# Nanobody recognition of a Clostridium phage protein

The site on this Clostridium phage protein posed a mixed chemical problem: a binder had to pair with an exposed strand backbone and cover hydrophobic side chains while accommodating the charged residues among them. All structures and outcomes below came from computational prediction and may not hold for real binding.

Target: MKILKINNEQFKADKIIKNQTDILGQNLNGNEVFAFRGISDFAGFTVIKEDGEGCDFDTLEPTIADLQTQIFKLTTQLINGGAL

Starting nanobody: QVQLVESGGGLVQAGGSLRLSCAASGRTFSINLMGWFRQAQGKEREFVATIHLRGGSTYYTNSVKGRFTISRDDATNTVYLQMNSLKPEDTAIYYCAASRPRGRVFLLGEEGYDYWGQGTQVTVSS

Backbone model:
């Protein structure tokens, strides 16, 4: 569980995702439990764990592991197809 | 259908206070979020504050934090904007807006607000 803090209020979700304009909170089922849309200044938004330790926003972008897997798959396809 | 009527605008000296009201009428059970926007002459309309009608959570644009308070009277479907420590830069037409239910969603821009009032002028003299 993560907590989004703003304006002396707290919003709990299992994932808290930030993109260019929005902050979205999702539960484990992938359902949206809160959202802030149309944000122009993110400076007032912070994410913490339930114990109060700071943490990062979740991301929908590929992880390093995801990209490494894709590079491996592409490289394998190129070798098997004779391009390398 | 929901109609929104703003009131409480006027002329006030810098440092002064005003309280805006937004009365909602019609199918008010079908709205979940209300907010205030303002438009200064020659500028785009900008977000000021919002209140979620379920639970009463609020959010404010940075330039008004600590000076403005958005609140709600559940019995009358009226939302207020208490504006303290007013500055000349707060001069604008203030619009009330409301959105249909979308869960616990806060709209910090005009997109997604379904109903709008006609606006009330606030003028802050130096």
């Amino acid at each position: 569980m993560k907590i989004l803090k703003i304006n002396n209020e707290q919003f709990k979700a299992d994932k808290i995702i930030k993109n260019q304009t929005d902050i979205l909170g999702q539960n484990l089922n992938g359902n949206e439990v809160f959202a802030f849309r149309g944000i122009s200044d993110f400076a007032g938004f912070t994410v913490i764990k339930e114990d109060g330790e700071g943490c990062d926003f979740d991301t929908l972008e590929p992880t390093i592991a995801d990209l490494q897997t894709q590079i491996f798959k592409l490289t394998t396809q190129l070798i098997n197809g004779g391009a390398l | 259908q929901v109609q929104l009527v703003e009131s409480g605008g006027g002329l006030v000296q810098a440092g002064g206070s005003l309280r805006l009201s937004c009365a909602a009428s019609g199918r008010t059970f079908s709205i979940n979020l209300m907010g205030w926007f303002r438009q200064a002459q020659g500028k785009e309309r900008e977000f000021v504050a919002t209140i979620h009608l379920r639970g009463g959570s609020t959010y404010y644009t940075n330039s008004v934090k600590g000076r403005f308070t958005i609140s709600r009277d559940d019995a009358t479907n009226t939302v207020y904007l208490q504006m303290n420590s007013l500055k000349p830069e707060d001069t604008a037409i203030y619009y009330c807006a409301a959105s249909r239910p979308r869960g616990r969603v806060f709209l910090l821009g005009e997109e997604g607000y379904d109903y709008w009032g006609q606006g009330t002028q606030v003028t802050v003299s130096s």

Numbering is sequential along each chain. Residues cited up to 45 belong to the target, and those from 57 onward to the binder. In the starting model, CDR3 residues 104–108 ran along target F34–I39, while CDR2 met I6, E9 and F45. Each step modified the best design so far.

## The CDR3 strand and the CDR2 patch

The first step introduced R104P. R104 had rested against target F11 and F34 and paired its backbone with A35. In silico, this looked like a major downgrade, and it was discarded. No reliable complex emerged, possibly because proline could not replace the long side chain's reach toward F11.

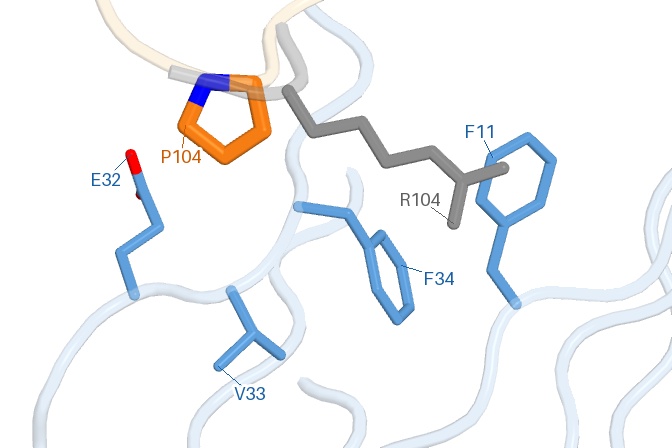
R104P near target F11, V33 and F34, with the old side chain gray, the new one orange and target residues blue. Dashes in these pictures mark polar contacts in a single prediction; the discussion ignores those that don't recur across predictions.

F106H altered a residue that contacted F11 and F36 and formed backbone hydrogen bonds with A35 and R37. The predicted consequence for complex formation was a large loss. The variant had no dependable pose; a polar imidazole probably suited this hydrophobic surface poorly.

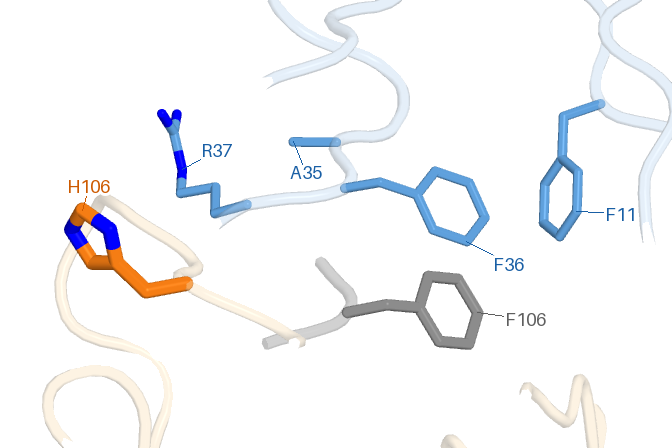
F106H, overlaid on the earlier pose, near target F11 and F36.

Y59A removed a CDR2 ring that lay against I6 and F45. The variant was a much weaker predicted hit than the starting design. It could not be placed with confidence, suggesting that a methyl group left too much of this patch uncovered.

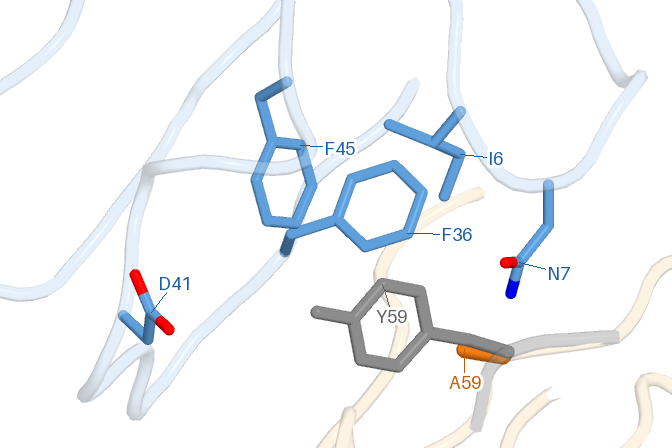
Y59A, overlaid on the earlier pose, near target I6, F36 and F45.

S57G and F106S together replaced a serine hydrogen-bonded to E9 and the ring against F11 and F36. They shifted predicted binding very unfavorably, so the starting design was retained. The binding mode was unresolved. Loss of the ring was a plausible cause, although the glycine may have contributed.

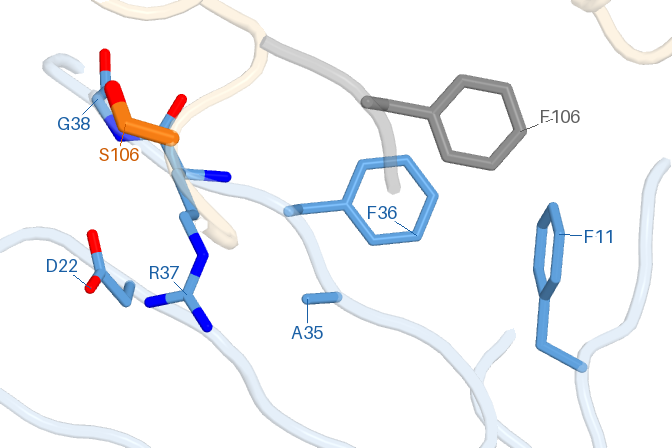
F106S, overlaid on the earlier pose, near target F11 and F36.

R104N and L107I changed the arginine over F11 and F34 and a leucine against R37. Modelled engagement of the target waned, and the pair was dropped. N104 kept F34 and A35 and hydrogen-bonded to the V33 backbone but lost F11, while I107 only grazed R37. Binder S57 also lost E9. Reduced packing may have outweighed new contacts from binder Y59 to F36 and K65 to N7.

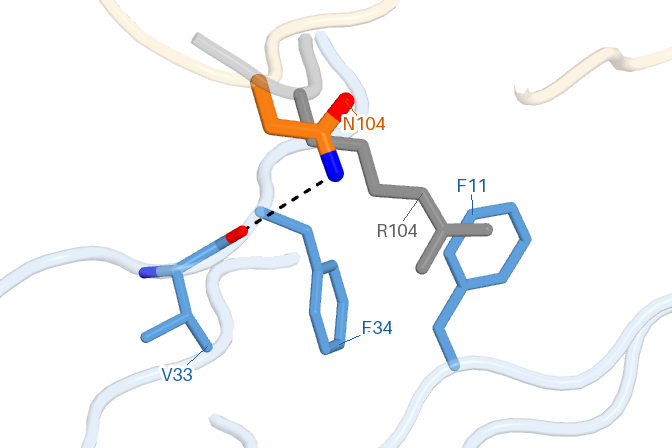
R104N near target F11, V33 and F34.

## CDR2 and the contact with R37

S57A and L107F replaced the serine bonded to E9 and the leucine against R37. Computationally, the pair looked like an upgrade, and it became the best design so far. A57 touched F11, and F107 lay against R37. Binder T58 added a hydrogen bond to E9, Y59 reached F36, and the Y60 backbone bonded to N7. CDR2 appeared better seated, but neither substitution could be credited alone.

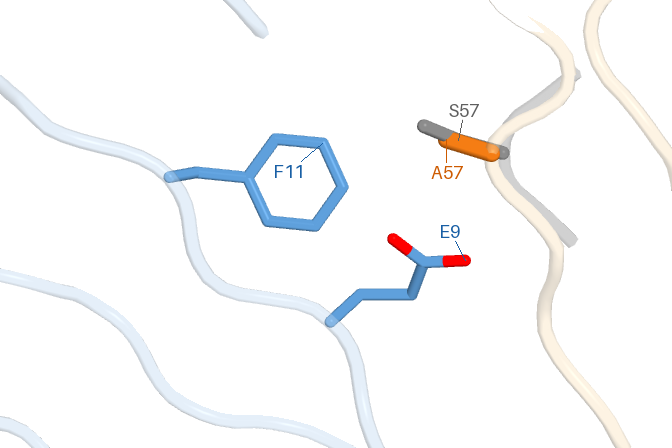
S57A near target E9 and F11.

Y59W enlarged the ring that now contacted I6, F36 and F45. The computed effect on complex formation was a severe loss, and tyrosine was kept. W59 retained those partners and added N7, which binder K65 also bonded. However, the A57–F11 contact, the added T58–E9 bond and the Y60–N7 bond disappeared, suggesting that the indole displaced its neighbors.

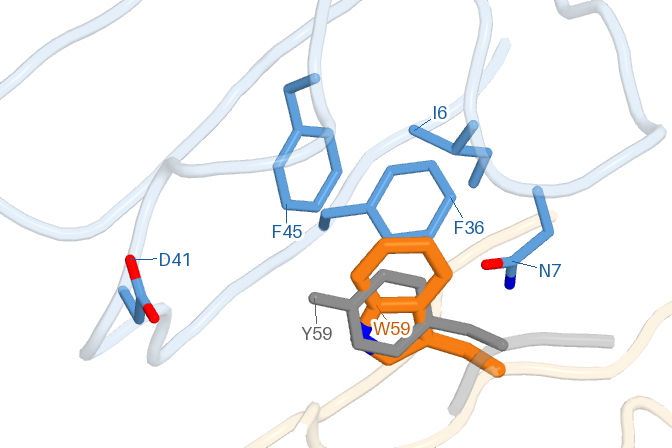
Y59W near target I6, N7, F36 and F45.

A57W and T58Q replaced the alanine against F11 and the threonine bonded to E9. This variant was a weaker predicted hit than the best design so far. W57 contacted E9 and F11, but Q58 merely brushed I6 and N7. The added bulk apparently did not compensate for the lost hydrogen bonds to E9.

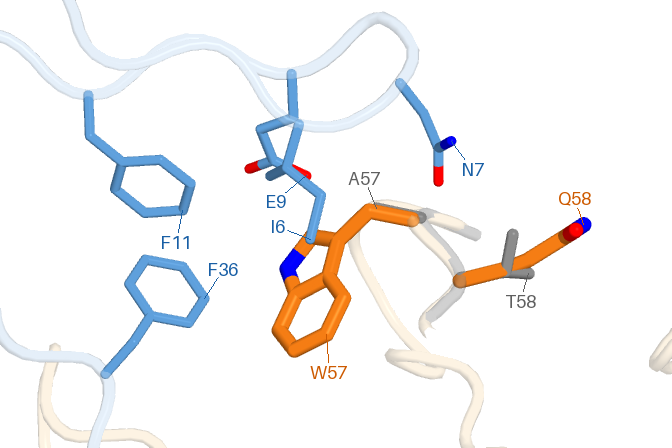
A57W and T58Q near target I6, N7, E9 and F11, with the old binder overlaid on the new pose.

## CDR3 along the target strand

R104P was next combined with F107S, removing the arginine over F11 and F34 and the ring against R37. Predicted binding shifted sharply for the worse, and neither was kept. No credible pose was obtained. The proline had behaved similarly in the starting design, so the serine's contribution was unclear.

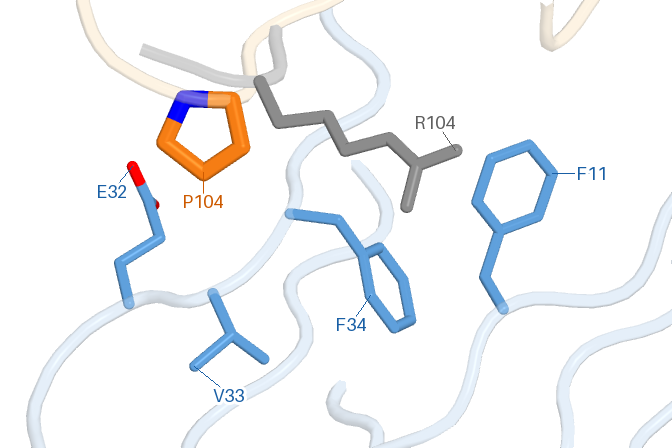
R104P near target F11, V33 and F34.

R104Y placed a ring where arginine had contacted F11 and F34. Predicted engagement intensified, and this variant became the best design so far. Y104 preserved both contacts and the backbone bond to A35. With its partners unchanged, the gain probably reflected how well a rigid aromatic side chain fitted against these phenylalanines.

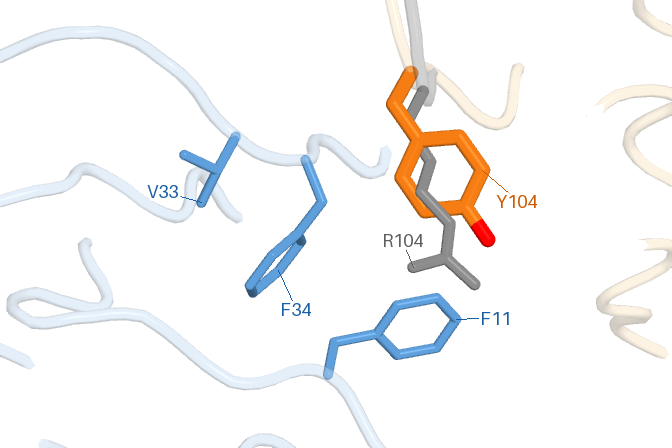
R104Y near target F11, V33 and F34.

V105P replaced a valine resting on A35 and R37. In silico, it appeared to be a substantial downgrade and was rejected. The complex was no longer confidently modelled; proline may have distorted the backbone between the residues that paired with A35.

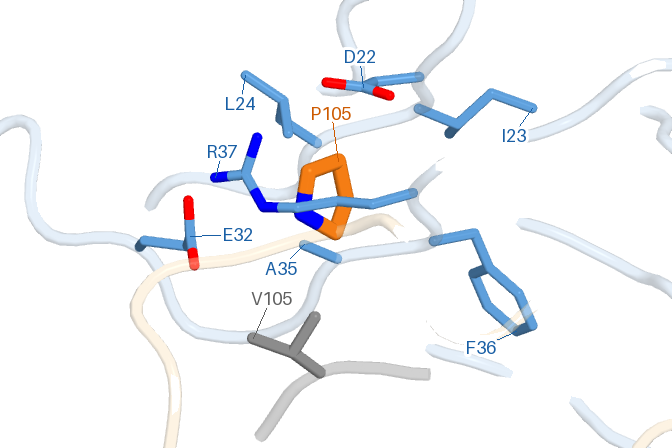
V105P, overlaid on the earlier pose, near target E32, A35 and R37.

F106L and F107Y changed the ring against F11 and F36 and the ring against R37. The predicted result for complex formation was a loss, and both phenylalanines stayed. Y107 still met R37, and L106 kept its backbone bonds and F36 but no longer reached F11. That gap was a likely cause, though it was not isolated.

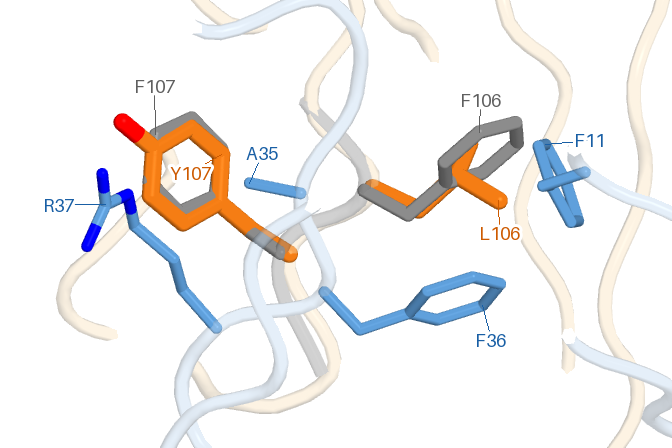
F106L and F107Y near target F11, F36 and R37.

## Positions 58 and 106 near E9 and F11

T58I was paired with F106L, replacing the threonine bonded to E9 and the ring against F11 and F36. The variant was a far weaker predicted hit than the best design so far. I58 scarcely met E9, L106 again missed F11, and the Y60–N7 and L108–F36 contacts were lost. The steeper decline than in the preceding step suggested an added cost from removing the threonine hydroxyl.

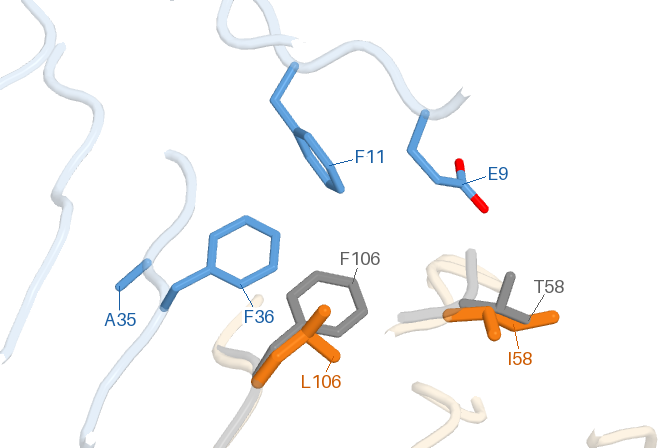
T58I and F106L near target E9, F11 and F36.

F106M alone exchanged the ring against F11 and F36 for a flexible chain. It shifted modelled binding very unfavorably and was discarded. M106 kept F36 and the backbone bonds but lost F11, while target N7 bonded to binder K65 instead of Y60. Hydrophobicity alone thus seemed insufficient at this position.

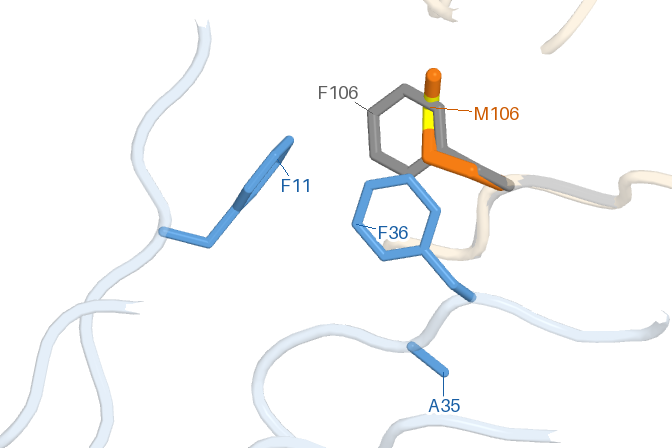
F106M near target F11, A35 and F36.

## The F11–F34 face and the flanking charges

Y104W and F106Y enlarged the rings that contacted F11, along with F34 and F36 respectively. Predicted engagement waned markedly, and the pair was rejected. Y106 kept its partners, but W104 lost F11, and the Y60–N7 and L108–F36 contacts disappeared. Either the indole or the added hydroxyl could have disturbed the fit.

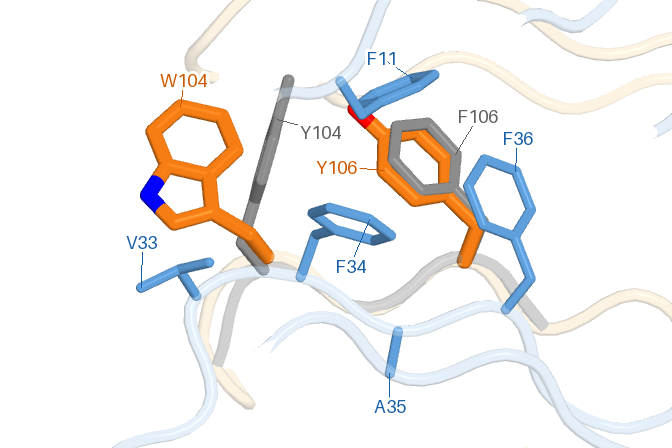
Y104W and F106Y near target F11, F34 and F36.

V105D and F107E put acids in place of the valine on A35 and R37 and the ring on R37. The calculation indicated a major downgrade, and neither was adopted. D105 formed a salt bridge with R37 but approached the like-charged E32. E107 only lay against R37, and binder L108 lost F36. Repulsion and the cost of desolvating the acids probably outweighed the salt bridge.

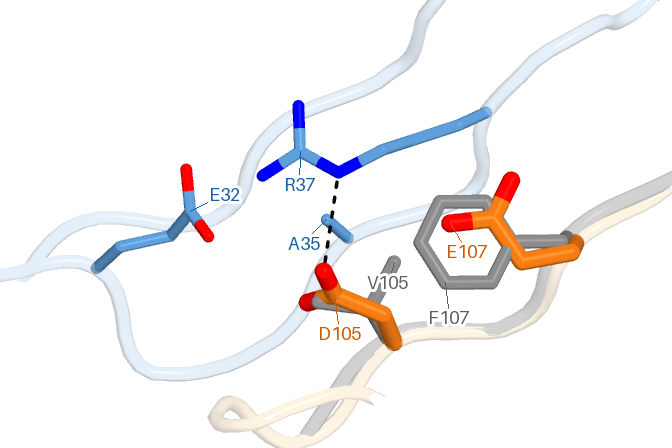
V105D and F107E near target E32, A35 and R37.

Y104P replaced the tyrosine over F11 and F34. Its predicted effect on complex formation was a loss, so tyrosine stayed. Unlike the earlier prolines at this position, P104 yielded a defined pose, touching V33 and F34 and keeping the backbone bond to A35. The missing F11 contact was therefore a likelier explanation than broken strand pairing.

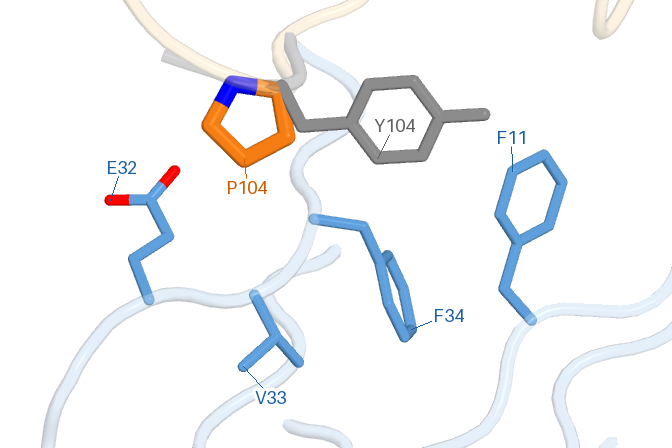
Y104P near target F11, V33 and F34.

## Requirements of the site

The best design overall carried S57A, R104Y and L107F. It had a confidently modelled interface and was predicted to bind better than the starting nanobody.

Final nanobody: QVQLVESGGGLVQAGGSLRLSCAASGRTFSINLMGWFRQAQGKEREFVATIHLRGGATYYTNSVKGRFTISRDDATNTVYLQMNSLKPEDTAIYYCAASRPRGYVFFLGEEGYDYWGQGTQVTVSS

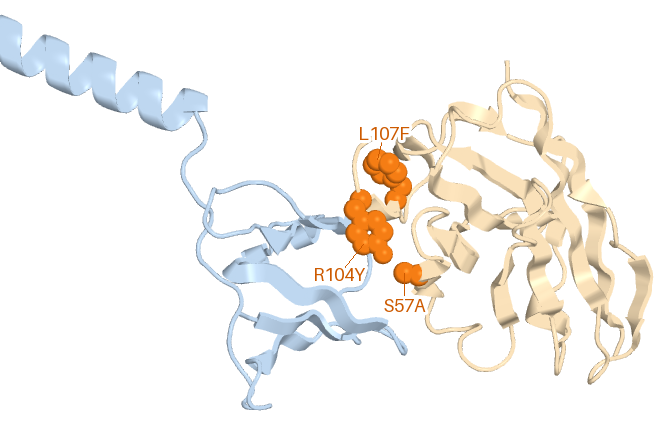
The final complex, with the target pale blue, the binder pale orange and side chains differing from the start as orange spheres.

The predictions favored a CDR3 strand paired with target A35 and R37 through the backbones of binder residues 104, 106 and 108, with side chains covering F11. Tyrosine suited position 104 and phenylalanine position 106. Uncharged V105 and F107 lay against R37, and L108 covered F36 and I39. In CDR2, the preferred arrangement was a small A57 against F11, T58 hydrogen-bonded to E9, and Y59 over I6, F36 and F45, with the adjacent Y60 backbone bonded to N7. Support for A57 and F107 came only as a pair.

The predictions disfavored proline at 104 or 105, polar or aliphatic replacements for F106, alanine or tryptophan at 59, and acids introduced together at 105 and 107. Variants lacking the threonine at 58 also fared worse, although each carried a second substitution. Overall, the modelled site preferred well-fitted rings on an intact strand pairing to added bulk or charge.